Designing an antibody Fv against Mesorhizobium plastocyanin

The starting design was an antibody Fv that sat mainly against loops of plastocyanin from Mesorhizobium.

Target sequence: MSAKIDRRLALQIGALALSAAAFGEKRAFADGKVTQIKVGKSADGSMGFDPKEVTITAGDTVEWSNETTFEHTVTPDADSTGKFEGTDSLKPKQKYSTTIKASADPIHYHCDFHPTMKGTIIVK

Starting design: VH: EVQLVQSGAEVKKPGESLKISCKGSGYNFTDSWIGWVRQMPGKGLEWMGIIFPRKSIIRYSPSFQGQVTISADKSISTAYLQWSSLKASDTAMYYCAREVFNDGDEPYFAYWGQGTLVTVSS VL: QSVLTQPPSVSGAPGQRVTISCTGSSSNIGAGAFVHWYQQLPGTAPKLLIYGNNNRPSGVPDRFSGSKSGTSASLAITGLQSEDEADYYCQSREAGDNIRVFGGGTKLTVL

A model of the two together, with the target as the first chain:
Amino acid sequence: MSAKIDRRLALQIGALALSAAAFGEKRAFADGKVTQIKVGKSADGSMGFDPKEVTITAGDTVEWSNETTFEHTVTPDADSTGKFEGTDSLKPKQKYSTTIKASADPIHYHCDFHPTMKGTIIVK
Amino acid sequence: EVQLVQSGAEVKKPGESLKISCKGSGYNFTDSWIGWVRQMPGKGLEWMGIIFPRKSIIRYSPSFQGQVTISADKSISTAYLQWSSLKASDTAMYYCAREVFNDGDEPYFAYWGQGTLVTVSS
Amino acid sequence: QSVLTQPPSVSGAPGQRVTISCTGSSSNIGAGAFVHWYQQLPGTAPKLLIYGNNNRPSGVPDRFSGSKSGTSASLAITGLQSEDEADYYCQSREAGDNIRVFGGGTKLTVL
Repeated sequence: MSAKIDRRLALQIGALALSAAAFGEKRAFADGKVTQIKVGKSADGSMGFDPKEVTITAGDTVEWSNETTFEHTVTPDADSTGKFEGTDSLKPKQKYSTTIKASADPIHYHCDFHPTMKGTIIVK
Repeated sequence: EVQLVQSGAEVKKPGESLKISCKGSGYNFTDSWIGWVRQMPGKGLEWMGIIFPRKSIIRYSPSFQGQVTISADKSISTAYLQWSSLKASDTAMYYCAREVFNDGDEPYFAYWGQGTLVTVSS
Repeated sequence: QSVLTQPPSVSGAPGQRVTISCTGSSSNIGAGAFVHWYQQLPGTAPKLLIYGNNNRPSGVPDRFSGSKSGTSASLAITGLQSEDEADYYCQSREAGDNIRVFGGGTKLTVL
């Protein structure tokens, strides 16, 4: 079928996160919007997530981009454990992305290294 | 009141193991980084590493990576610095210190333990 | 570790002004990392003196001040008093790896 073409694509997907899904649909993995969140310094010098609050649709992807010179984390708050995995290390210039599923409650998260850095994801 | 209370002075021989402690009180222990700082006799301060106890996230100075082990037991609000095999050159004062930050600032060592003197000699 | 360079010693007479320099590099202070200062009186643990380049914690007299410019920082002490005789350390951070670094320390002698 597309074994010749899909061999390279399957290896990329399989090497990354594949699993699954795979099947039946060439663009099945590109659904939903990508919402960008920057980790940056505000004009007052404070570290923060920008925007601090985002509203998304279930199935959307959220991508954090570290625009600072410092390491950060993206860590679900205790009331949001399991809503997404997060990352324990987001180095300068790195990005972290995750797909967000339906949630009736707001999803709260923070940076472990900077406890005053807080963010919220609302899923419509 | 925030306090960091360290274990008492130690006199050891080369090759022996050692684990010294730093107990924090007066704040939420799991919400702050605890660092370890060495001061050799007559010398300056050297940052050894730091731990975030809630998740046991640890960062070592390159000079101390593989030379010591930093750990914590959050159930008793205590951080540890440990050697598997002491050397005479480990003779020093060892401080623990709690990092804090305020809005707009990078973290800094606001609170310090009293120090633990470790003497390693034959 | 990167080197934050401080003069080994400085001295001054009571009432005078002294400064203690802290010279870093493009990988720490020059990358925007903040500078903190600690005072260590003889036989005691270090104590926070200045944080975030120029902020004084409660209880630190206003004759202590800090500044940062380019790749360097400076601690100024005005109205020098005999109890200011101590070792002073600057501290910053390597950008990227979040490694903390101390200066070599400066012994202040009050003449």

All structures and binding outcomes here were computed, not measured. Numbering is sequential along each chain; binder residues carry VH or VL, and unmarked residues belong to the target.

VH W33, VH I57 and VH F101 gathered around target F113. Beside them, basic side chains met an acidic patch: VH R54 paired with D112, VH K55 with D88 and D112, and VH R59 with E71. VL lay against T69 and F70. This design was the first baseline.

1. The first design combined VH E106->S, VL R93->Y and VL D97->S. The glutamate and arginine had rested on F70, while the aspartate grazed K91. With these replacements in place, the binder was predicted to underperform the baseline. No reliable pose emerged, so lost packing around F70 was only a possible explanation.

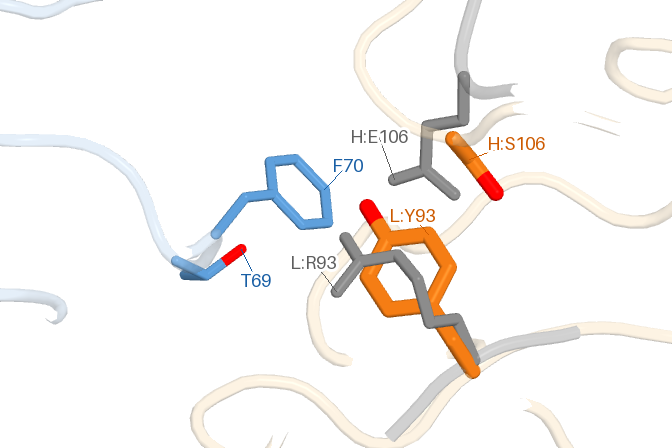
VL R93->Y and VH E106->S overlaid on the earlier pose, with old side chains gray, new ones orange, and target T69 and F70 blue. Each close-up shows one of several predicted models, with close polar atoms joined by dashes; the text follows the consensus of the predictions, so the two can differ.

2. Next came VH F101->L, VH D103->I and VL A31->G. The phenylalanine had covered F113, H114 and P115, the aspartate hydrogen-bonded to T116, and the alanine brushed T69. Per the model, recognition probably remained intact, and the baseline stayed. Leucine made only glancing contact, isoleucine made no lasting contact, and glycine still brushed T69. A new salt bridge from VL D97 to K91 may have offset the losses.

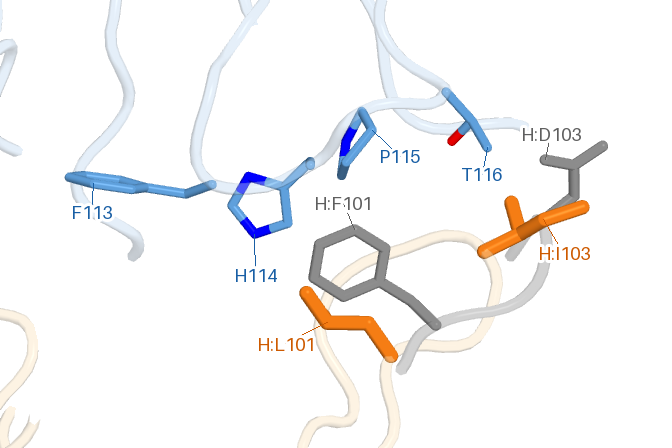
VH F101->L and VH D103->I beside target F113, H114, P115 and T116.

3. VH R59->L replaced the salt-bridge partner of E71, and VL A95->Q replaced a residue skimming T69. Predicted binding under this pair was impaired. The binder could not be placed with confidence, but leucine's inability to pair with a carboxylate offered a plausible cause.

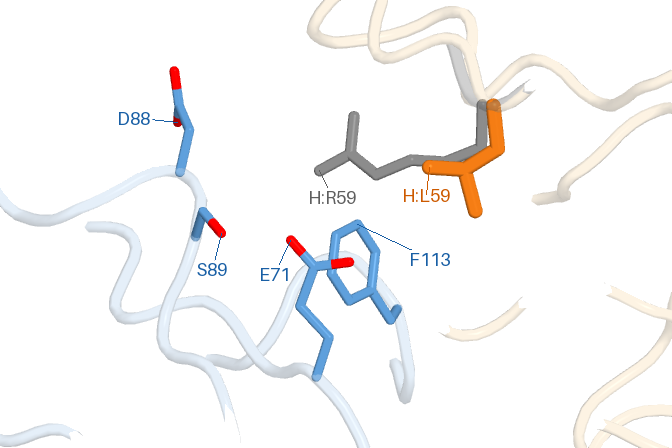
VH R59->L overlaid on the earlier pose, near target E71, D88, S89 and F113.

4. VH F101->Y added a hydroxyl to the ring lying on F113, H114 and P115, while VL G32->D altered a position without stable contact. The change was computed to be neutral for binding and was not kept. Tyrosine lay on P115 and T116, the aspartate formed a salt bridge with K41, and VL gained contacts with F70, E71 and K91. These contacts did not explain the lack of improvement.

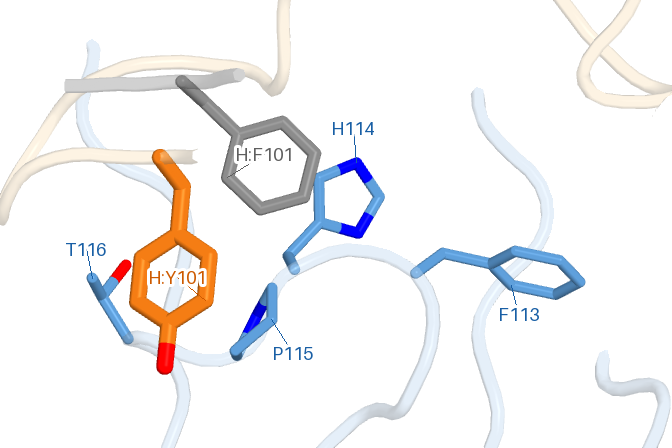
VH F101->Y beside target F113, H114, P115 and T116.

5. VH I57->L, VH R59->D and VH E106->D changed residues that had engaged F113, E71 and F70, respectively. Judged against the baseline, they conferred diminished predicted binding. No dependable pose was found. An aspartate facing E71 might have been repelled, although the other replacements could also have contributed.

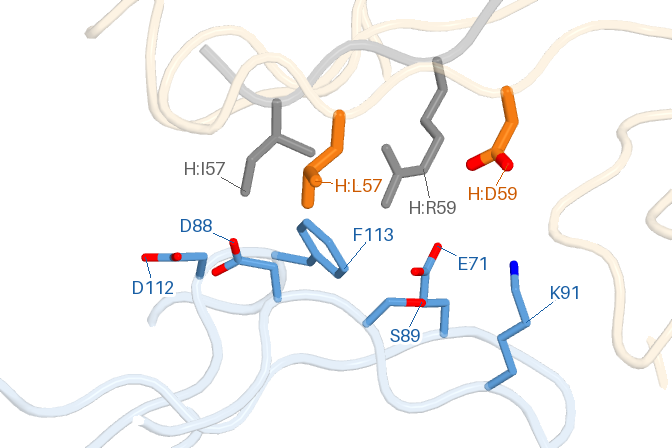
VH R59->D and VH I57->L with target E71, D88, K91, D112 and F113.

6. VH G104->F, made alone, replaced a glycine that had no lasting target contact. With it in place, the modelled binder appeared to outbind the baseline, and it became the new baseline. The ring only brushed D44 and S46, but VH D105 now leaned on H114 and VL D97 paired with K91. The benefit may therefore have been partly indirect, through a changed loop conformation.

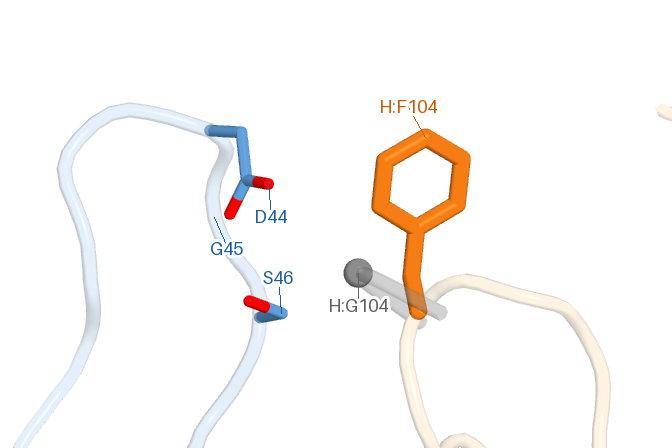
VH G104->F near target D44, G45 and S46.

7. VL G96->Y and VL N98->H followed. The glycine had shared a backbone hydrogen bond with T69, and the asparagine had lain against E71 and F113. Per the model, the pair probably impaired recognition. Tyrosine reached K93 without keeping the backbone bond, histidine retained only E71, and the bridge from VL D97 to K91 disappeared. Those losses perhaps outweighed the new packing.

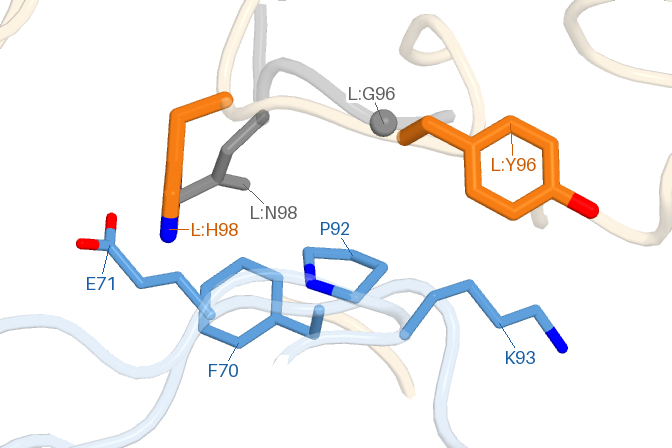
VL G96->Y and VL N98->H near target F70, E71, P92 and K93, with the old binder overlaid on the new pose.

8. This design carried VH R54->K, VH D105->V and VL D97->E. The old residues had engaged H110 and D112, H114 and T116, and K91, respectively. Predicted binding was improved, and all three entered the baseline. Lysine kept the D112 salt bridge, valine had no steady partner, and glutamate grazed T69. The pose shifted: VH F52 gained F113 as VH F101 lost it, and VH D103 formed a backbone bond with M47, while hydrogen bonds to the D88 and D112 backbones vanished. This reseating may have helped, but no single replacement could be credited.

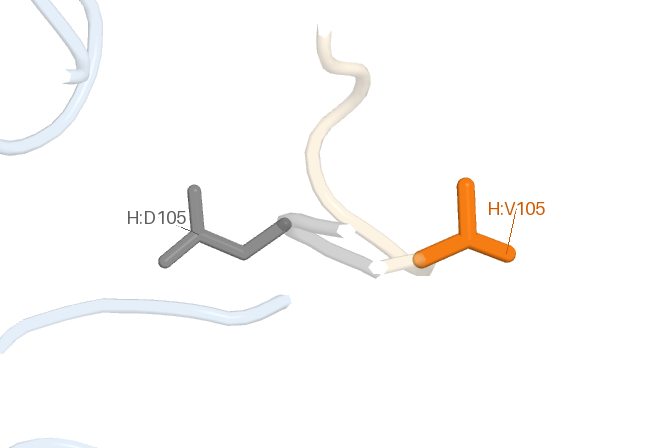
VH D105->V, with the old binder overlaid on the new pose and no target residue near enough to draw.

9. VL A33->V and VL G96->L enlarged residues that had scarcely reached T69 and P92, respectively. The change helped computed binding and was carried forward. Valine settled against T69, leucine against K93, and VL R93 hydrogen-bonded to the T69 backbone. Threonine's methyl group and lysine's long carbon chain plausibly suited these nonpolar partners.

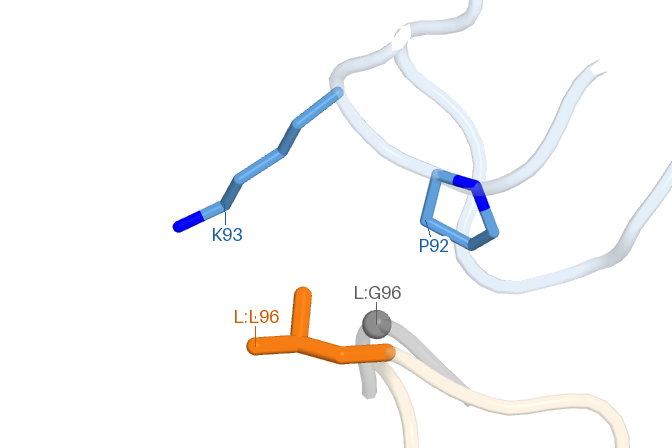
VL G96->L beside target P92 and K93.

10. VH D103->I came with VH F104->G. The aspartate had touched S46 and hydrogen-bonded to M47 and T116; the ring had covered D44, G45 and S46. Against the baseline, the pair conferred weaker predicted binding. Isoleucine met only G45, glycine scarcely reached the target, and contacts with T69, T75 and D88 were lost elsewhere. Design 6 suggested that losing the ring mattered, though the aspartate's loss may have too.

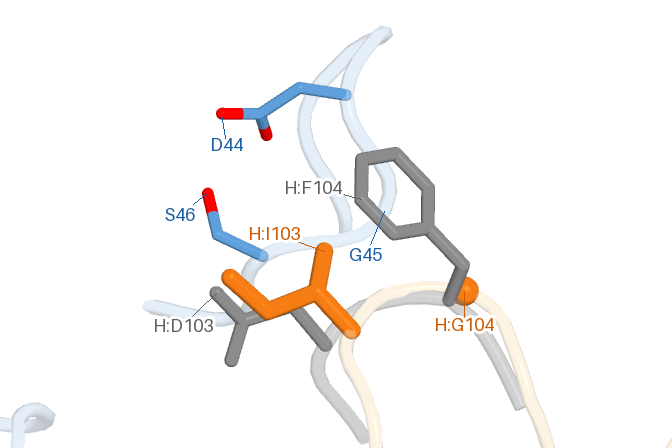
VH D103->I and VH F104->G near target D44, G45 and S46, with the old binder overlaid on the new pose.

11. VH K54->A replaced a salt-bridge partner of D112, and VH F101->Y altered the ring on H114 and P115. With both in place, the binder was expected to fall short of the baseline. Alanine made no stable contact, and VH K55 stopped packing against D88. Tyrosine kept the ring's contacts and hydrogen-bonded to T116, leaving the missing positive charge as the likelier cause.

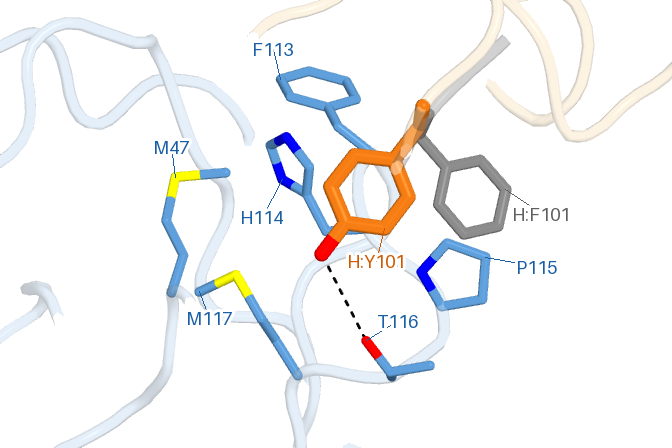
VH F101->Y among target M47, F113, H114, P115, T116 and M117.

12. VH F101->Y, at the same H114 and P115 contact, was now paired with VL A95->F, where alanine had skimmed T69 and P92. Per the model, this probably enhanced recognition, and both joined the baseline. Tyrosine kept the same partners, while phenylalanine spread across T69, P92 and K93. That broader packing was the likely benefit, although it was not tested alone.

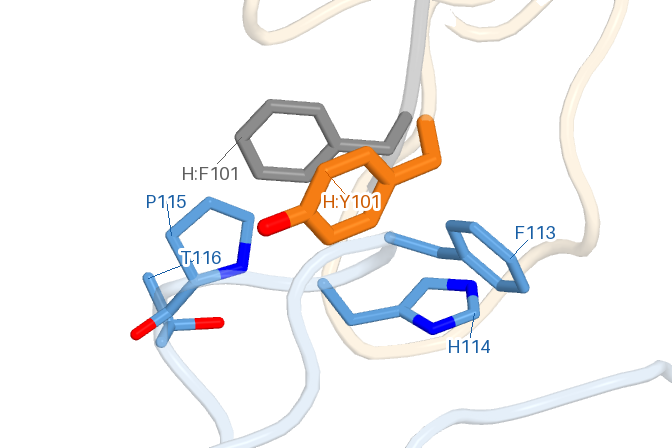
VH F101->Y beside target F113, H114, P115 and T116.

13. VH R59->F alone replaced the arginine that paired with E71 while lying near the like charge of K91. Predicted binding was severely impaired. The ring touched E71 but could not form a salt bridge, and other contacts with D88, K91 and E71 fell away. Consistent with designs 3 and 5, the arginine seemed to anchor this region despite the nearby lysine.

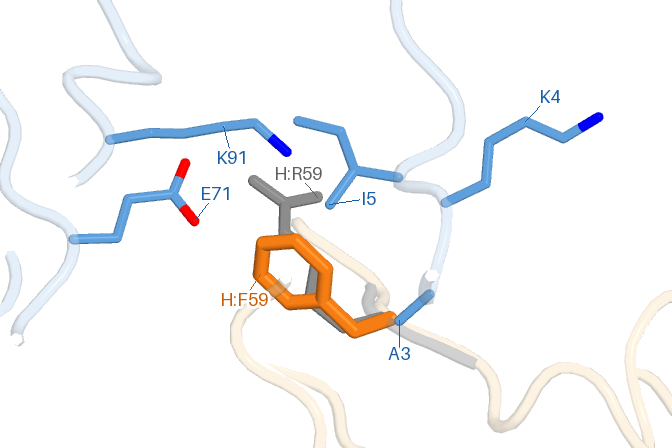
VH R59->F with target A3, K4, I5, E71 and K91, the old binder overlaid on the new pose.

14. VH W33->Y and VH F52->V altered rings lying on F113, the latter also on D112, while VL F95->H altered the ring spanning T69, P92 and K93. The change hurt computed binding greatly. No trustworthy pose remained. Smaller or more polar side chains may have weakened both patches, but their effects could not be separated.

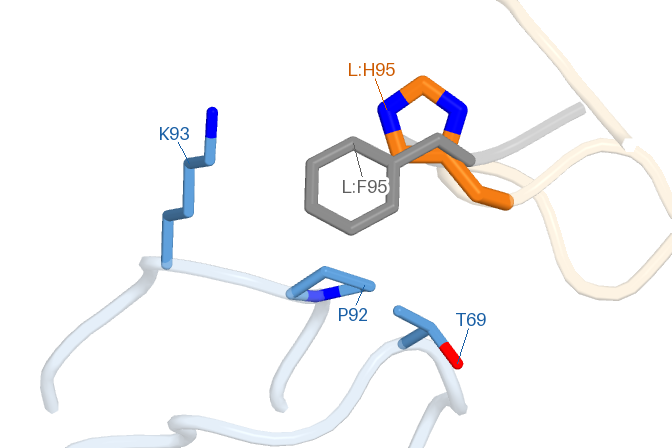
VL F95->H near target T69, P92 and K93.

Design 12 was the best overall, with predicted binding far better than the start and a confidently modelled interface. It carried R54->K, F101->Y, G104->F and D105->V in VH, and A33->V, A95->F, G96->L and D97->E in VL.

Final design: VH: EVQLVQSGAEVKKPGESLKISCKGSGYNFTDSWIGWVRQMPGKGLEWMGIIFPKKSIIRYSPSFQGQVTISADKSISTAYLQWSSLKASDTAMYYCAREVYNDFVEPYFAYWGQGTLVTVSS VL: QSVLTQPPSVSGAPGQRVTISCTGSSSNIGAGVFVHWYQQLPGTAPKLLIYGNNNRPSGVPDRFSGSKSGTSASLAITGLQSEDEADYYCQSREFLENIRVFGGGTKLTVL

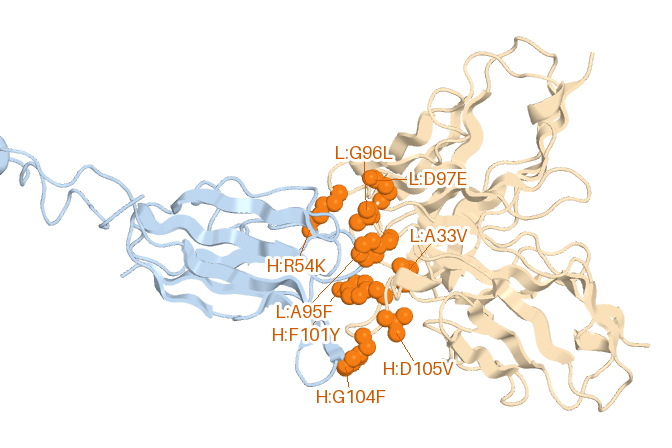
The final complex, with the target pale blue, the binder pale orange and side chains differing from the start as orange spheres.

The predictions favored positive side chains facing the target's acidic patch: lysines at VH 54 and VH 55 for D112 and D88, and especially arginine at VH 59 for E71. They favored hydrophobic cover for F113 from VH W33, VH F52 and VH I57, and a ring at VH 104 against G45 and S46, beside the hydrogen bonds of VH D103. VH 101 seemed more tolerant. In VL, the favored combination placed nonpolar residues at 33, 95 and 96 against T69, P92 and K93, retained VL R93 and VL N98 at F70 and E71, and offered K91 an acid at VL 97. The predictions argued against removing the basic VH residues, shrinking the interface rings, or adding bulk at the expense of existing polar contacts.